A nanobody against a Mur ligase C-terminal domain

A surface that mixes greasy side chains, charges and exposed backbone asks a binder to shut out water without stranding polar groups. The C-terminal domain of a Mur ligase-like protein from Weeksellaceae posed this problem where a strand runs between helices. All structures and binding effects here are model predictions, and experiments might show otherwise.

Target: MIGSIRTFYPDKKLLVAFQPHLFSRTKDFAEGFAESLSQADELILLDIYPARELQENFEGITSDWLLKKVTLQNKEISTLSEALGKIQSKDFDILLTVGAGNIDTLYDPIVEWLGEM

Starting nanobody: QVQLVESGGGSVQAGGSLRLSCAASGKISDFVYFGWFRQAPGKEREGVAALWVGDGKTYYADSVKGRFTVSLDNAKNTVYLQMNSLKPEDTALYYCAANTVFFRNIKDWDESEYWGQGTQVTVSA

Numbering is sequential along each chain, with no antibody scheme applied. Every mutation was in the nanobody, and each mutant was compared with the reference, the best design up to then.

The first mutant, V101→K + E113→I, altered CDR3, where V101 rested on target I5, I94, L95 and L96, and E113 lay against F8 and Y9. It was expected to be a much weaker binder. No reliable binding mode emerged, possibly because lysine brought a charge into a hydrophobic patch.

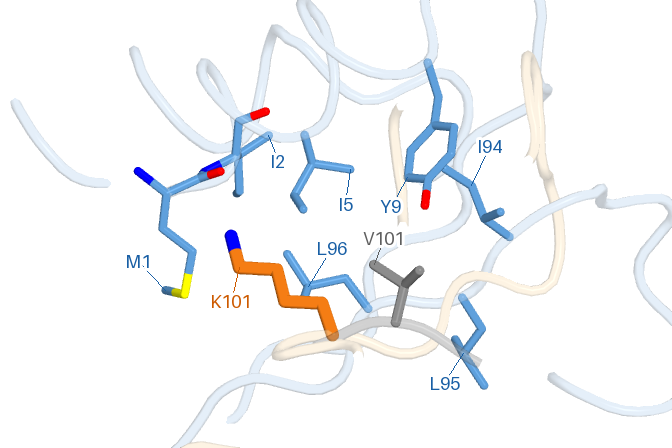
V101→K overlaid on the reference pose near target I5, I94 and L96, with the old side chain gray, the new orange and target residues blue. Only one of the repeated predictions is pictured each time, with dashes for its possible hydrogen bonds; some don't hold up in repeat predictions, and the text doesn't count them.

G54→R replaced a CDR2 glycine that grazed target D108. A stronger binder was predicted, and it became the reference. Arginine lay against target Y107 and hydrogen-bonded to the backbone of D104, while its own backbone bonded to Y107. It probably reached surface that glycine had left uncovered.

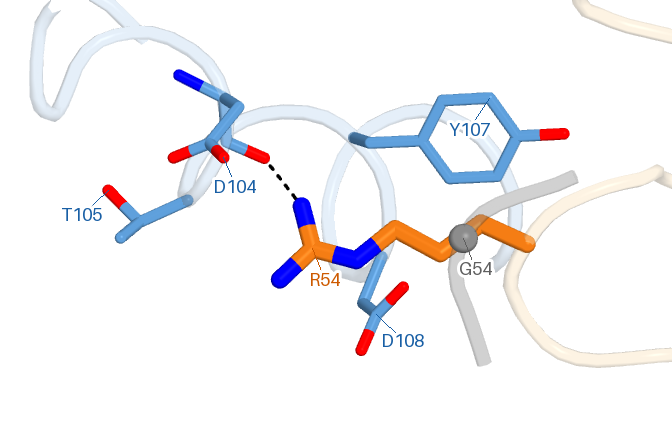
G54→R with target D104, Y107 and D108.

In R104→F + S112→Y, the CDR3 arginine had leaned on target F92, D93, W113 and M117, while the serine skimmed F8 and Y9. The prediction was a far weaker binder, with no dependable pose. Rigid rings may have fitted poorly at either position.

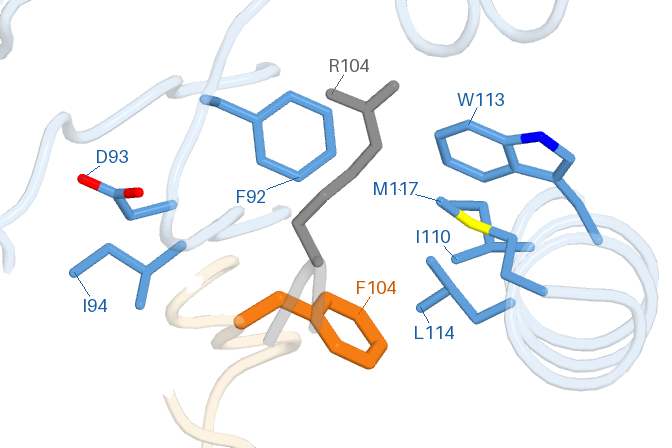
R104→F overlaid on the reference pose near target F92, D93 and W113.

F103→E removed a ring from target Y9, K12 and I94. This mutant was expected to bind more weakly. Glutamate formed a salt bridge with K12, but nanobody D108 and E111 lost theirs, so it apparently traded hydrophobic contact for a redundant charge.

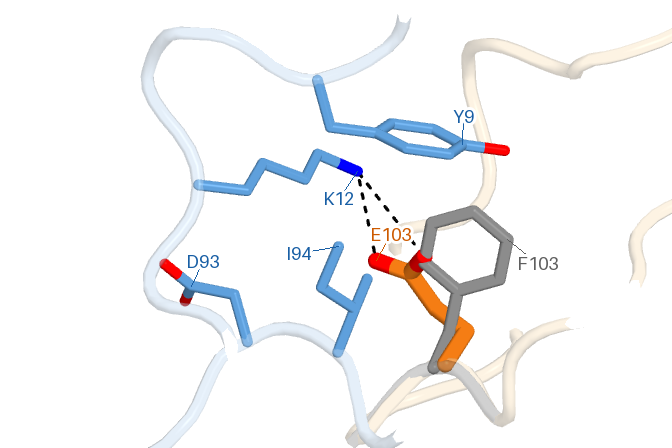
F103→E with target Y9, K12 and I94.

D55→E + V101→I + F102→S changed an aspartate near target D108, the valine on I5, I94 and L96, and a ring against L95, Y107, I110 and L114. Much weaker binding was predicted. E55 gained contacts and I101 lost L96. S102 kept only the backbone hydrogen bond to L95, making the missing ring a likely cause.

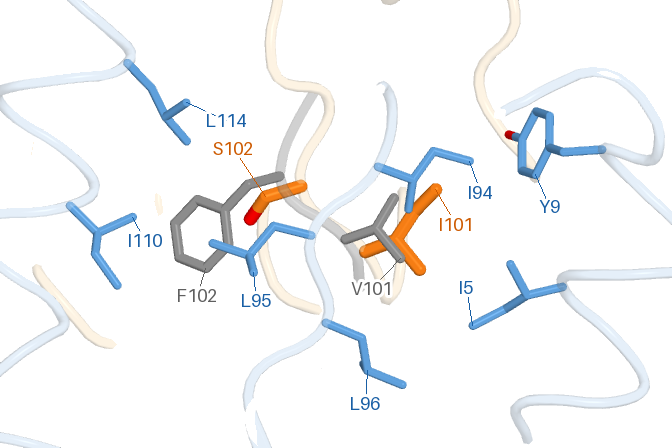
F102→S and V101→I with target I5, L95, I110 and L114.

D108→Y + S112→D replaced the nanobody aspartate paired with target K12 and the serine near F8 and Y9. The result was expected to be a far weaker binder. Tyrosine touched K12 and hydrogen-bonded to D93, while D112 only brushed Y9. Losing the salt bridge may have contributed.

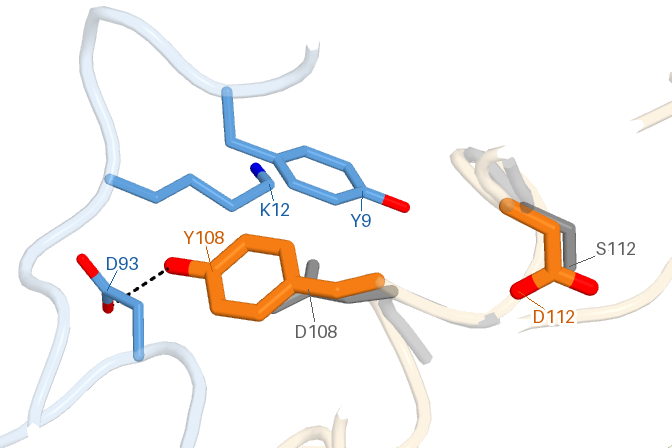
D108→Y and S112→D with target Y9, K12 and D93.

V32→M + D108→E lengthened a CDR1 residue on target Y107 and the same partner of K12. Predicted binding fell sharply. Both contacts survived, but the longer acid approached target D93, suggesting repulsion.

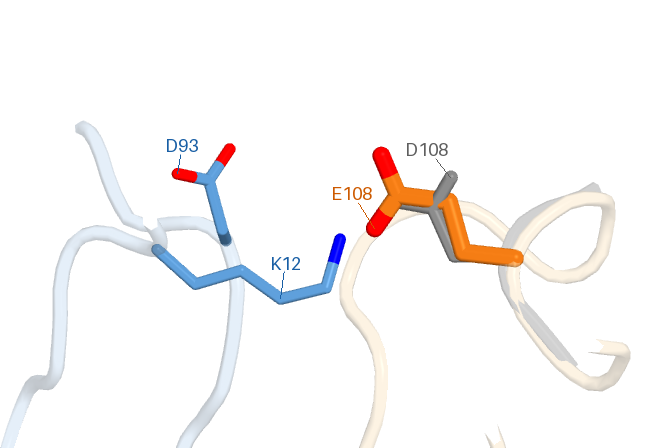
D108→E with target K12 and D93.

R54→Y + F103→Y + R104→M altered residues touching, respectively, target D104 and Y107; Y9, K12 and I94; and F92, D93, W113 and M117. A much weaker binder was expected. With no trustworthy pose, the cause could not be located.

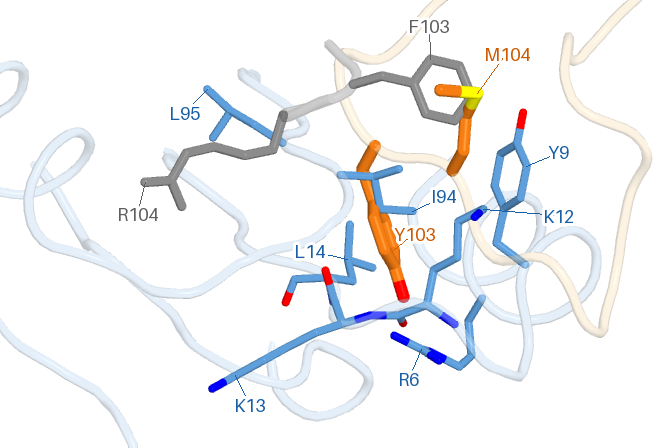
F103→Y and R104→M overlaid on the reference pose near target Y9, K12 and I94.

D55→N + N99→S changed the acid beside target D108 and a CDR3 asparagine hydrogen-bonded to Y9. This mutant, expected to be a stronger binder, became the reference. N55 touched target Y107 and hydrogen-bonded to D108, while S99 made no lasting contact. Relief of charge repulsion plausibly outweighed the losses, which included nanobody D108's salt bridge.

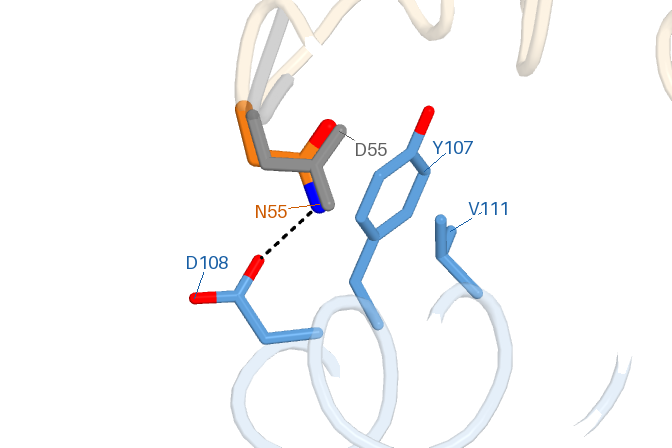
D55→N with target Y107, D108 and V111.

V32→T + K57→R + F102→W involved the valine on target Y107, a CDR2 lysine touching V111 and paired with E112, and the ring beside L95. Predicted binding was essentially unchanged, and the reference stayed. Tryptophan kept the ring's contacts, added V111 and hydrogen-bonded to T97. However, T32 no longer packed against Y107 and R57 lacked the salt bridge, so gains and losses may have cancelled.

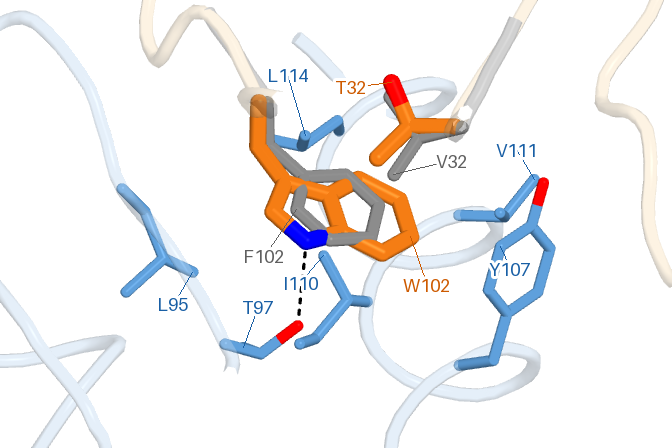
F102→W and V32→T with target L95, T97, Y107 and V111.

W52→Y + T100→I changed a CDR2 ring on target Y107 and V111 and a CDR3 threonine just reaching I5 and L96. The pair was expected to give a stronger binder and was carried forward. Tyrosine preserved the ring's contacts, while isoleucine settled against target M1, I5 and L96, probably extending the hydrophobic interface.

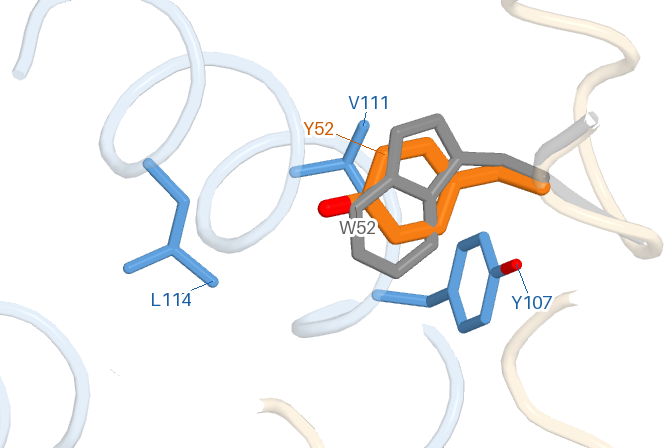
W52→Y with target Y107, V111 and L114.

S99→T added a methyl group to a residue at the fringe of target Y9. A weaker binder was predicted. Threonine scarcely touched Y9 either, and the contacts did not explain the decline.

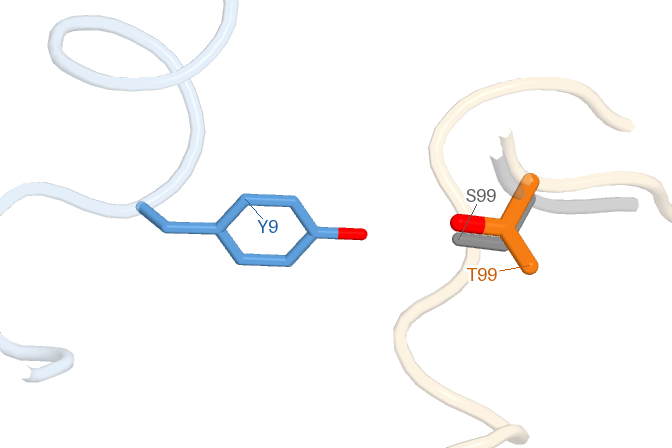
S99→T with target Y9.

N55→R + I100→V + F102→L replaced the hydrogen-bond partner of target D108, the isoleucine on M1, I5 and L96, and the ring beside L95. This combination was expected to be a far weaker binder. Arginine touched D108 without a salt bridge, valine hardly reached I5 and L96, and leucine lost Y107 and I110. The smaller hydrophobes probably left gaps.

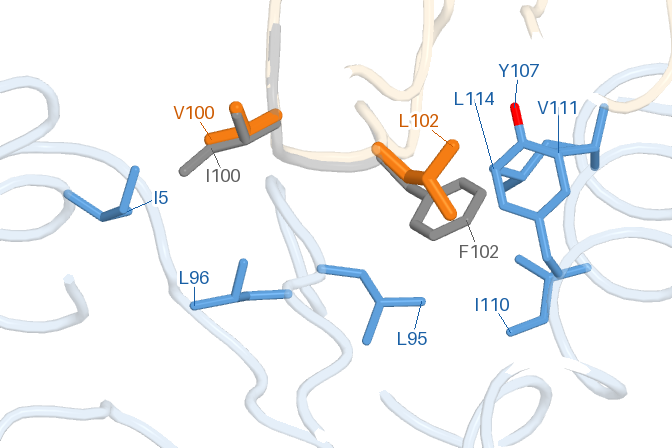
F102→L and I100→V with target I5, L96, Y107 and I110.

V101→F + F102→I changed the valine on target I5, I94 and L96 and its neighbor on L95, Y107, I110 and L114. Binding was predicted to weaken greatly. F101 added Y9, but I102 lost L114 and several CDR2 contacts with Y107 disappeared, suggesting that the nanobody had shifted.

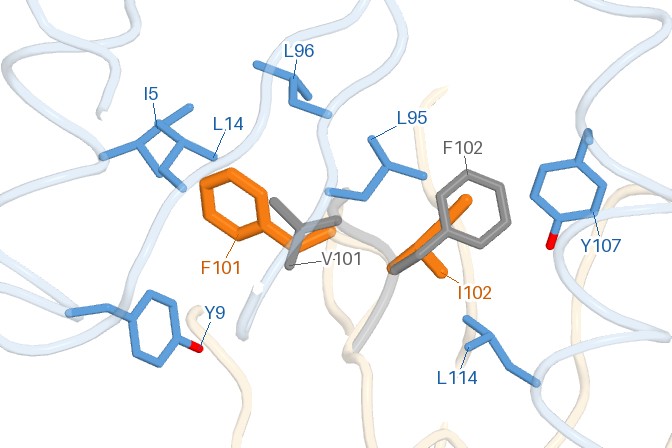
F102→I and V101→F with target I5, Y9, Y107 and L114.

R54→Q + F103→L + S112→N altered the arginine on target D104 and Y107, the ring on Y9, K12 and I94, and the serine near F8 and Y9. The expectation was a much weaker binder. Glutamine still reached D104 and Y107, and N112 stayed marginal. Leucine merely grazed D93, I94 and L114, so lost aromatic contact was a plausible cause.

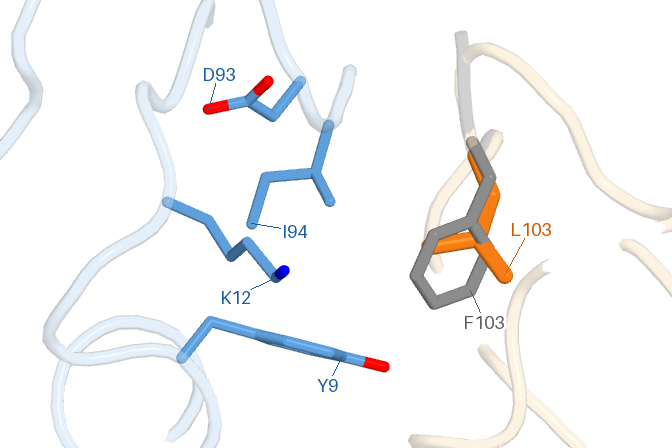
F103→L with target Y9, K12 and I94.

Y33→S + N55→H + E111→N changed a CDR1 tyrosine without steady target contact, the asparagine on target Y107 and D108, and a CDR3 glutamate bonded to Y9 and K12. Expected to be a stronger binder, this mutant became the reference. S33 stayed clear of the target, and N111 gave up the salt bridge but lay against Y9. Histidine spanned target Y107, D108, V111 and E112, a broader footprint that may have helped.

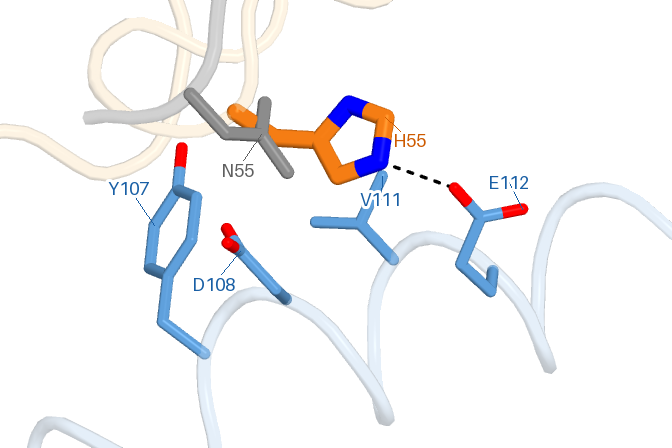
N55→H with target Y107, D108, V111 and E112.

V32→F + V101→F enlarged one valine on target Y107 and another on I5, Y9, I94 and L96. A far weaker binder was predicted. Both rings kept those partners, but nanobody I100 and E113 lost I5, and F103 lost Y9. The added bulk seemed to displace its neighbors.

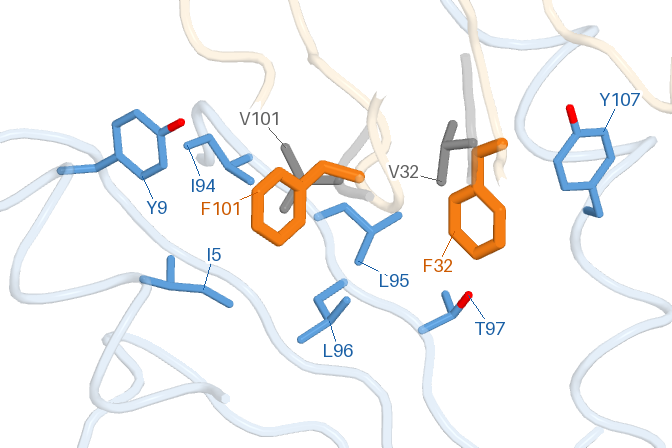
V101→F and V32→F with target I5, Y9, L96 and Y107.

Y52→F + H55→N changed the tyrosine on target Y107 and V111 and the histidine spanning Y107, D108, V111 and E112. It was expected to be a weaker binder. F52 retained its partners, while asparagine regained the D108 hydrogen bond but lost V111 and E112. This fitted a benefit from histidine, although the missing hydroxyl could also have mattered.

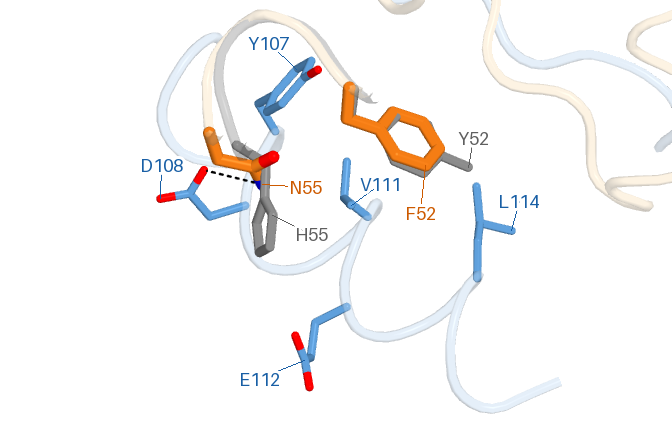
H55→N and Y52→F with target Y107, D108, V111 and E112.

The best design carried Y33→S + W52→Y + G54→R + D55→H + N99→S + T100→I + E111→N and was expected to be a much stronger binder than the starting nanobody.

Final nanobody: QVQLVESGGGSVQAGGSLRLSCAASGKISDFVSFGWFRQAPGKEREGVAALYVRHGKTYYADSVKGRFTVSLDNAKNTVYLQMNSLKPEDTALYYCAASIVFFRNIKDWDNSEYWGQGTQVTVSA

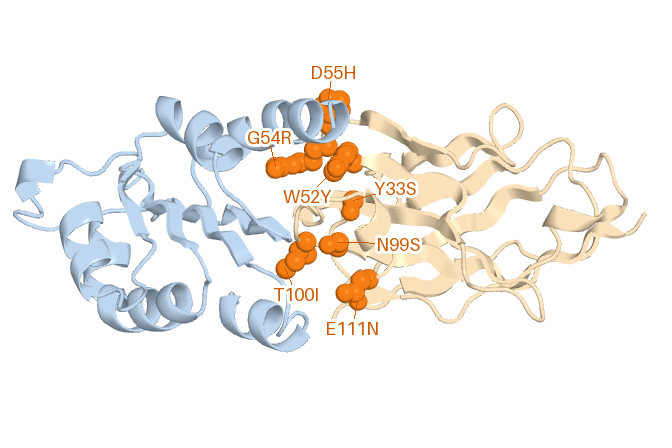
The final complex, with the target pale blue, the nanobody pale orange and mutated side chains as orange spheres.

The predictions favored a hydrophobic CDR3 along the target's strand: isoleucine at 100 and a compact valine at 101 against I5 and L96, a large aromatic at 102 between L95 and the helix bearing Y107 and L114, and phenylalanine at 103 on Y9 and I94. Nanobody F102 and R104 anchored this stretch through backbone hydrogen bonds to target L95 and D93. In CDR2, they favored an aromatic at 52, arginine at 54 toward target D104 and Y107, and histidine at 55 beside target D108.

They disfavored an acid at nanobody position 55, charge or bulk at 101, nonaromatic residues at 102 or 103, and replacement of R104 or D108. Most of these preferences came from combined mutations and remain inferences; only arginine over glycine at 54, phenylalanine over glutamate at 103, and serine over threonine at 99 were tested alone.